Designing a nanobody against a COQ10 START domain protein

The site on this target, a coenzyme Q-binding protein COQ10 START domain-containing protein from Gammaproteobacteria, mixes oily side chains with charged ones across helices, strands and loops. A binder must cover the hydrophobic surface without stranding the polar groups beside it. Every complex here is a model, and every binding outcome is a prediction drawn from it.

Target: MKIKKEVIILEDINKVFKIINTVENYKNFVPYCNDSFITENSDGTIKGTLKFNLKGFDVTFTTNNSSKHNENINMVLSEGPFKNLEGSFDFKQIKDSTNINFTLDYSVTNPLIDTILDKSMQKIANILIEALINECKR

Starting nanobody: QVQLQESGGGLVQAGGSLRLSCAASGNTYGLFIMGWYRQAPGKEREFVAAINFEGDTAYADSVKGRFTISRDNAKNTVYLQMNSLKPEDTAVYYCASHLGRYWGQGTQVTVSS

Computed backbone of the complex, before any changes:
């Protein structure tokens, strides 16, 4: 299952990339996000953790993150409720604006819940993307 | 770890009704979708119903129109209202969270003809 979003923000790529790549600040502006932080793996790579409370239910996503400055951010699930989950942000400067491509690819073992899972993930992704856009415009 | 505790199973006559409850507690990441599964003797576990945090529902075709899943967000509890029960509904019913990753111990439902 896949989510794709393309967004153009009338802001400089350095600002946009910094906001999106600073995962530990998400708790300050993402709705329902109660905690966010980064930790360093023993090999020097970075994990990002987001904790949400969605109408009384807690959800935690922990991903192994890698990035190339002003080019991309890649996230691979290390802990969470999915069989697998991979996400990416891809950035391009277009004149005075930043183009962002967000992709989220995930799977579960039960195809009968796929419809309501897709609805749930679309909602969560929209909340996150809208919050990131709004924070970039401040 | 999440803890899932089912209740409400029992013996019922065909055509009758039961209401199952599942209370969730502990480490609750992944409760944004909760569900019910069942396993009859000698059969594989099968999906029954699921509900997400927005109240969207999904049902197996075999139970549509007879079973209703619901939730109480304040209590972290999901319910399965089972109406018009049939002998083929006899099974152990499991509450599940984390997209089917964690399960309760199950509650027996027996429907006699």
């Amino acid at each position: 299952m896949k989510i794709k979003k393309e967004v153009i923000i009338l802001e400089d790529i350095n600002k946009v990339f910094k906001i999106i790549n600073t995962v530990e600040n998400y708790k300050n502006f993402v709705p329902y996000c109660n905690d966010s932080f980064i930790t360093e793996n023993s090999d020097g790579t970075i994990k990002g953790t987001l904790k949400f409370n969605l109408k009384g239910f807690d959800v935690t996503f922990t991903t192994n993150n890698s990035s190339k400055h002003n080019e991309n951010i890649n996230m691979v699930l290390s802990e969470g409720p999915f069989k697998n989950l991979e996400g990416s942000f891809d950035f391009k400067q277009i004149k005075d604006s930043t183009n962002i491509n967000f992709t989220l690819d995930y799977s579960v073992t039960n195809p009968l819940i796929d419809t309501i899972l897709d609805k749930s993930m679309q909602k969560i992704a929209n909340i996150l993307i809208e919050a990131l856009i709004n924070e970039c415009k401040r | 770890q999440v803890q899932l505790q089912e209740s409400g199973g029992g013996l019922v006559q065909a055509g009758g009704s039961l209401r199952l409850s599942c209370a969730a507690s502990g480490n609750t990441y992944g409760l944004f979708i909760m569900g019910w599964y069942r396993q009859a003797p000698g059969k594989e576990r099968e999906f029954v119903a699921a509900i997400n945090f927005e109240g969207d529902t999904a049902y197996a075709d075999s139970v549509k129109g007879r079973f209703t899943i619901s939730r109480d967000n304040a209590k972290n509890t999901v319910y399965l209202q089972m109406n018009s029960l049939k002998p083929e509904d006899t099974a152990v019913y499991y509450c599940a969270s984390h997209l089917g990753r964690y399960w309760g111990q199950g509650t027996q439902v027996t429907v006699s003809s």

Numbering is sequential along each chain and follows no antibody scheme. Mutations are always in the binder, and each variant is built on and compared with the working design, the best one so far.

1. Upon mutation of leucine 31 to glutamate and leucine 99 to glycine, the complex is predicted to form far less readily. Originally, Leu31 in CDR1 rests on target Phe57, and Leu99 in CDR3 lies against target Pro81, Phe82, Val108 and Leu117. The variant has no reliable pose. Placing a charge beside an aromatic ring and stripping away a hydrophobic side chain could each be costly.

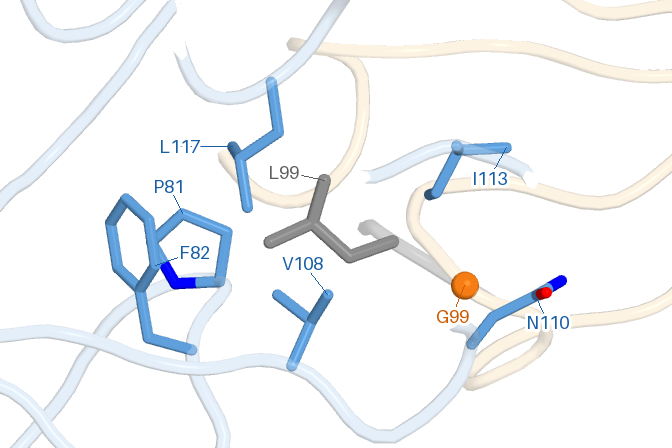
Leucine 99 to glycine near target Pro81, Phe82, Val108 and Leu117, with the old side chain gray, the new one orange and target residues blue. Here and below, any dashes link polar atoms that lie close in one sampled model; the discussion ignores those that don't recur across predictions.

2. According to the prediction, the variant with leucine 31 to glycine and phenylalanine 32 to valine binds better than the working design. Position 31 trades its contact with target Phe57 for a backbone-to-backbone hydrogen bond with target Asp58. Val32 keeps target Val59 and Ser120 but gives up Pro81, Phe82 and Leu117. Binder Thr28 and Met34 now reach target Asp58 and Phe57, while a few contacts elsewhere lapse. Smaller residues may let CDR1 settle against the target strand. Both mutations carry forward.

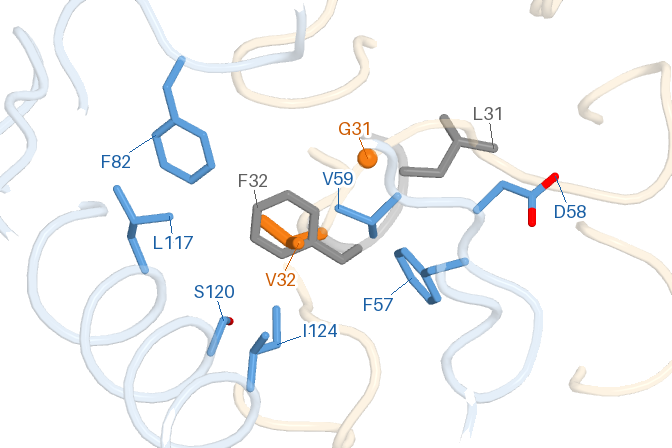
Leucine 31 to glycine and phenylalanine 32 to valine near target Phe57, Asp58, Val59 and Ser120.

3. With glycine 31 changed to methionine, predicted binding is worse. Met31 touches target Phe57, as leucine did, but the backbone hydrogen bond to target Asp58 disappears, along with binder Thr28's packing on that residue. Backbone pairing seems worth more here than a hydrophobic contact, so Gly31 stays.

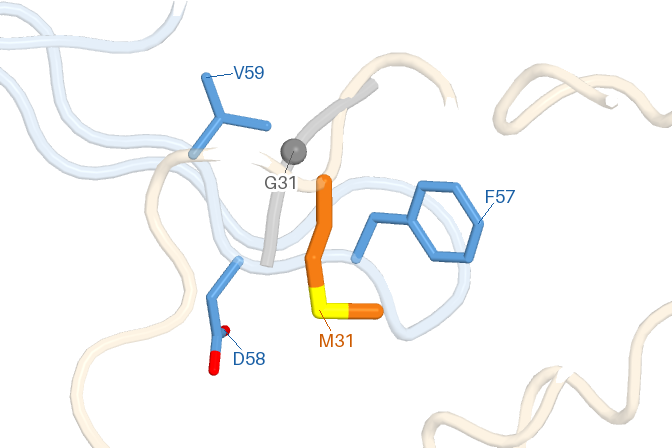
Glycine 31 to methionine near target Phe57, Asp58 and Val59.

4. The binder with phenylalanine 53 changed to glycine is a far weaker predicted hit. In CDR2, Phe53 lies among target Leu54, Phe57, Ser120, Lys123 and Ile124, bridging strand and helix. With glycine, no dependable pose emerges, which suggests that the ring is an anchor.

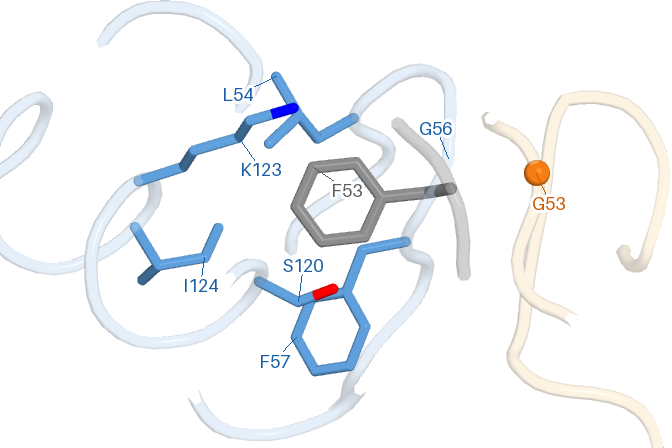
Phenylalanine 53 to glycine near target Leu54, Phe57, Ser120, Lys123 and Ile124.

5. In simulations, the variant with threonine 28 to lysine and alanine 50 to tyrosine is predicted to bind far less favorably. Thr28 in CDR1 lies against target Asp58 and hydrogen-bonds to its backbone, while Ala50 in CDR2 only grazes target Ile113 and Ile116. The variant cannot be placed with confidence. Lysine ought to suit a nearby aspartate, so crowding by tyrosine is plausible, but neither mutation is tested alone.

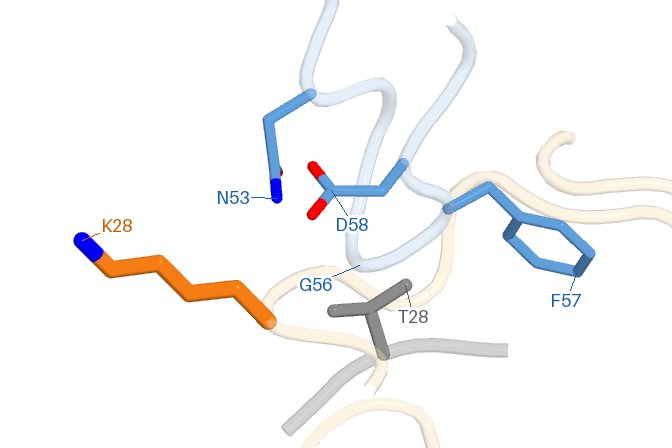
Threonine 28 to lysine, laid onto the earlier design's pose, near target Phe57 and Asp58.

6. Upon mutation of threonine 28 to histidine and valine 32 to tyrosine, the modelled complex forms far less readily. Thr28's hydrogen bond to target Asp58 and Val32's fit against target Val59 and Ser120 give way to an uncertain pose. Tyrosine may be too bulky for the rearranged loop, though histidine could also be responsible.

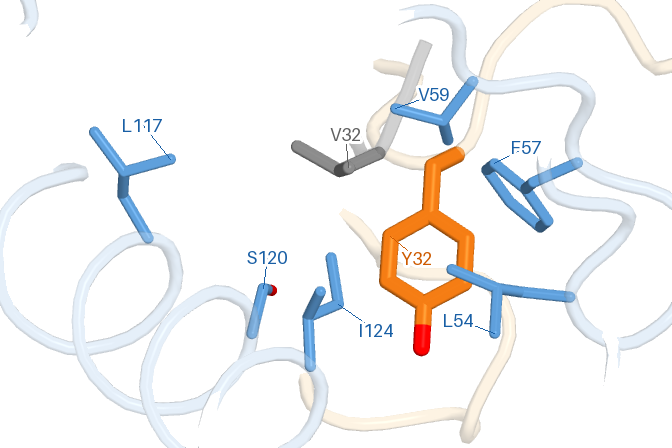
Valine 32 to tyrosine, laid onto the earlier design's pose, near target Val59, Leu117 and Ser120.

7. According to the prediction, the tyrosine 29 to histidine variant binds far worse. Tyr29 in CDR1 leans on target Phe57, whereas the histidine variant finds no convincing pose. A smaller, more polar ring is probably a poorer partner for that phenylalanine.

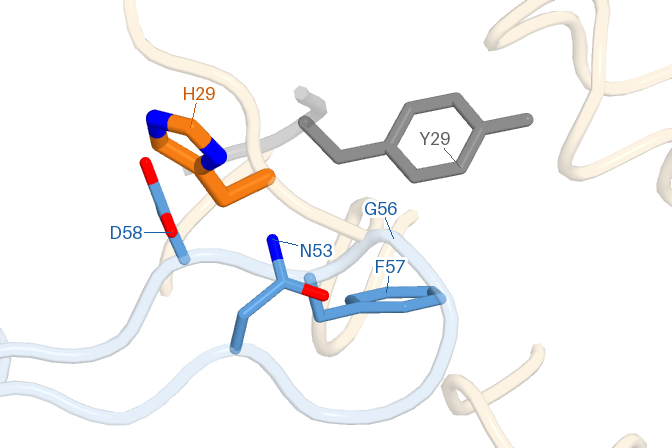
Tyrosine 29 to histidine, laid onto the earlier design's pose, near target Gly56, Phe57 and Asp58.

8. With threonine 28 to arginine, tyrosine 59 to phenylalanine and histidine 98 to aspartate, predicted binding is better. Arg28 replaces threonine's hydrogen bond to the backbone of target Asp58 with a salt bridge to its side chain. Binder position 59 in CDR2, previously without a lasting contact, now brushes target Leu112. Position 98 in CDR3 goes from grazing target Pro81 to resting on it, while binder Leu99 loses target Phe82. The charge pair is an attractive explanation, but the gain belongs to the three together, and all carry forward.

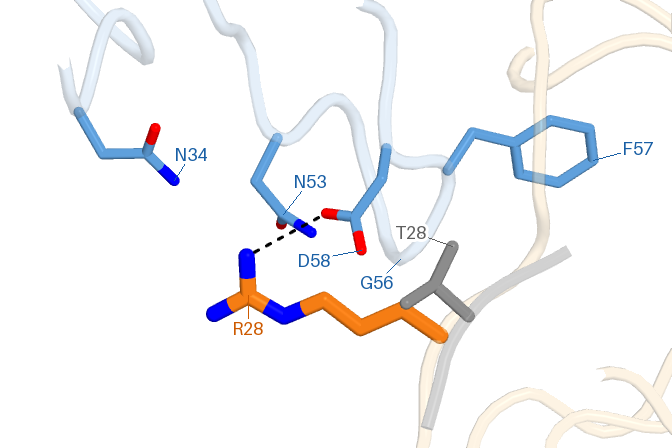
Threonine 28 to arginine near target Asn53, Phe57 and Asp58.

9. The binder with phenylalanine 53 changed to tryptophan is a weaker predicted hit. Trp53 keeps target Leu54, Phe57, Lys123 and Ile124 and adds Lys55, but loses Ser120. The larger ring may sit less snugly against the helix. Phe53 stays.

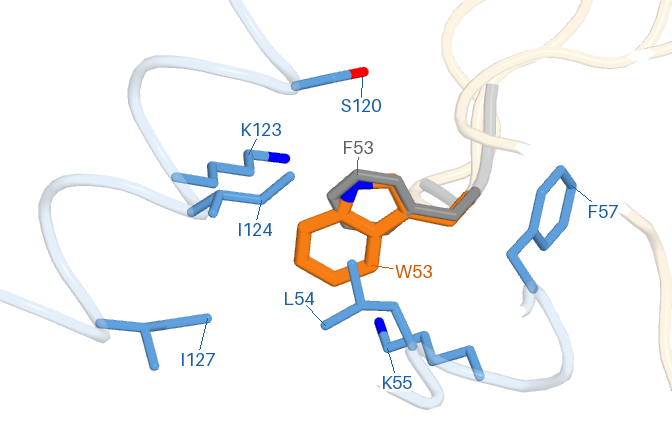
Phenylalanine 53 to tryptophan near target Leu54, Lys55, Phe57, Ser120 and Lys123.

10. In simulations, the phenylalanine 53 to leucine variant is expected to bind far less favorably. Where phenylalanine spans target Leu54 and Phe57 on one side and Ser120, Lys123 and Ile124 on the other, leucine yields no trustworthy pose. Taken with glycine and tryptophan, this suggests that the pocket needs a flat ring of a particular size, beyond mere hydrophobicity.

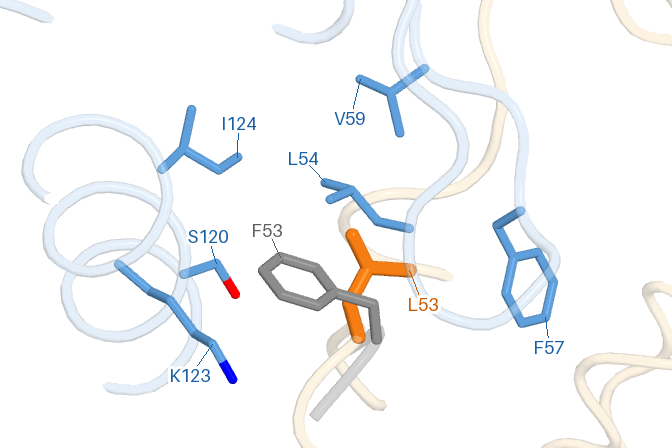
Phenylalanine 53 to leucine near target Leu54, Phe57, Ser120 and Ile124.

11. Upon mutation of methionine 34 to valine, the complex is predicted to form more readily. Both residues touch target Phe57 from CDR1, so the direct contact does not explain the gain. Nearby, binder Val32 packs on target Ser120, Glu54 gains target Lys123, and framework Asn76 gains a hydrogen bond to the backbone of target Gly56, while Leu99 loses target Ile113. The shorter, stiffer valine may help seat the neighboring loops. Val34 carries forward.

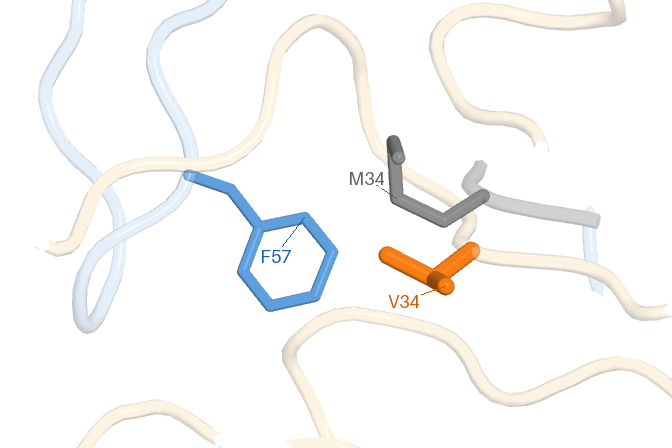
Methionine 34 to valine near target Phe57.

12. According to the prediction, the variant with isoleucine 33 to valine and phenylalanine 53 to tryptophan binds far worse. Val33 in CDR1 still meets target Ile116 and Leu117, with one carbon fewer. Trp53 again picks up target Lys55, but now loses both Ser120 and Ile124. Tryptophan was already unfavorable alone in an earlier design, and valine may loosen the hold on the helix further.

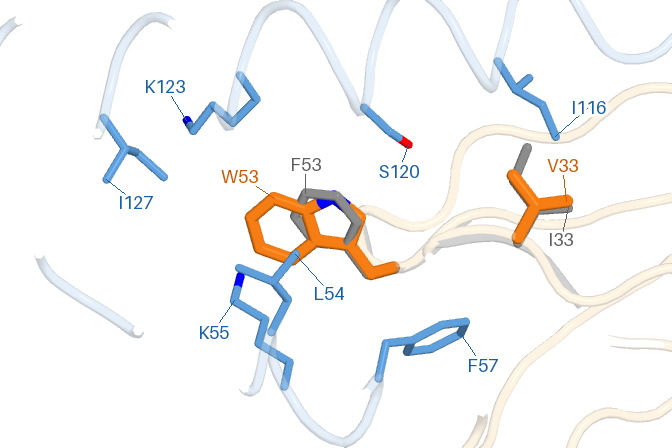
Isoleucine 33 to valine and phenylalanine 53 to tryptophan near target Leu54, Lys55, Phe57, Ile116 and Lys123.

13. With arginine 28 to serine and alanine 58 to tryptophan, computed binding is far worse. Ser28 still touches target Asp58 but cannot form the salt bridge. Trp58 in CDR2 keeps alanine's contact with target Ile116 and adds Lys119, yet binder Asn52 loses its hydrogen bond to the Ile116 backbone and binder Asp56 loses its packing there. The Asn76 hydrogen bond also goes. The lost charge, the added bulk or both could account for the result.

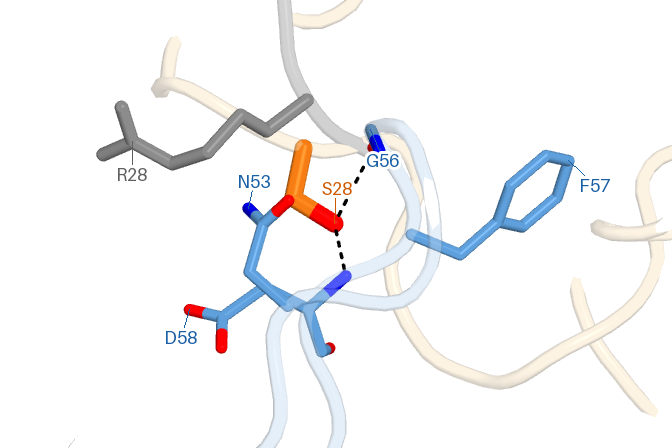
Arginine 28 to serine near target Phe57 and Asp58.

14. The binder with aspartate 56 changed to glycine is a far weaker predicted hit. Asp56 in CDR2 lies against target Ile116 and Lys119, whereas glycine scarcely reaches Ile116. Binder Val32 also loses target Ser120, and Asn76 loses target Gly56. Aspartate probably offers both packing and a favorable charge near the lysine, and glycine may slacken the loop.

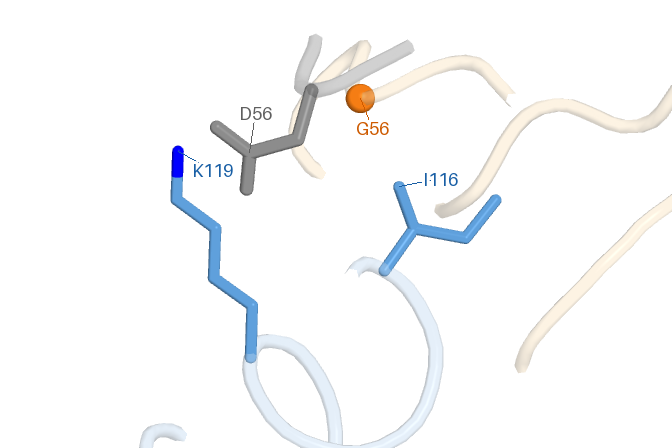
Aspartate 56 to glycine near target Ile116 and Lys119.

15. In simulations, the arginine 101 to proline variant is predicted to bind less favorably. Arg101 in CDR3 only skims target Gly80, and proline makes no persistent contact. Binder Leu99, which is back on target Phe82 in the working design, loses it again. Proline's constrained backbone may reshape the loop.

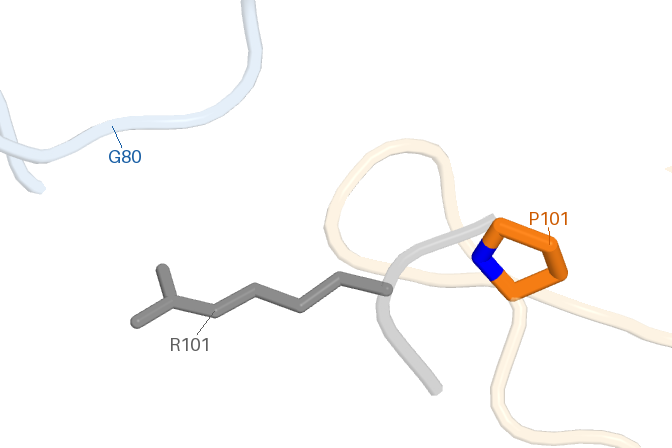
Arginine 101 to proline near target Gly80.

The best design overall is variant 11, which is predicted to bind far better than the start, with a confidently modelled interface. It carries Arg28, Gly31, Val32, Val34, Phe59 and Asp98.

Final nanobody: QVQLQESGGGLVQAGGSLRLSCAASGNRYGGVIVGWYRQAPGKEREFVAAINFEGDTAFADSVKGRFTISRDNAKNTVYLQMNSLKPEDTAVYYCASDLGRYWGQGTQVTVSS

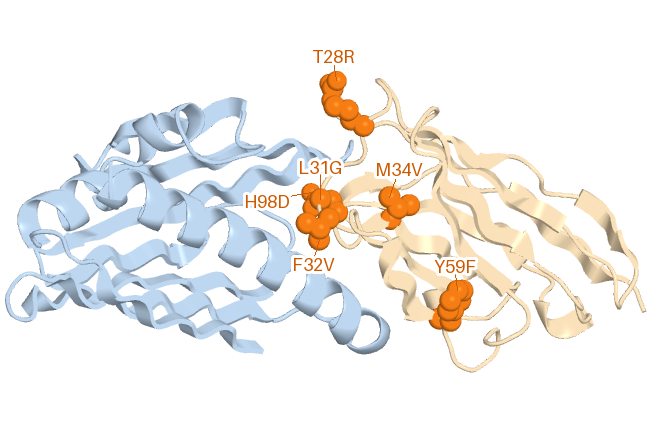
The whole final complex, with the target pale blue, the binder pale orange and the side chains that differ from the start as orange spheres.

The predictions favor a binder that grips both the target's strand around Phe57 and the neighboring helix. Along the strand, they favor glycine at binder position 31 for backbone pairing with target Asp58, tyrosine at 29 against target Phe57, and compact valine at 34. Valine at 32 and arginine at 28, which pairs with Asp58, also fit, though each arrived alongside other mutations.

Between strand and helix, the preferred residue at binder position 53 is phenylalanine. On the helix, binder Asp56 is favored beside target Ile116 and Lys119, supported by hydrophobic Ile33 and Phe47 and by hydrogen bonds from Asn52. Binder Leu99 covers target Pro81 and Phe82.

The predictions argue against a long side chain at 31, histidine at 29, smaller or larger replacements at 53, glycine at 56 and proline at 101. Bulky aromatics at 32, 50 and 58 and glycine at 99 are also suspect, although each was introduced only as part of a pair.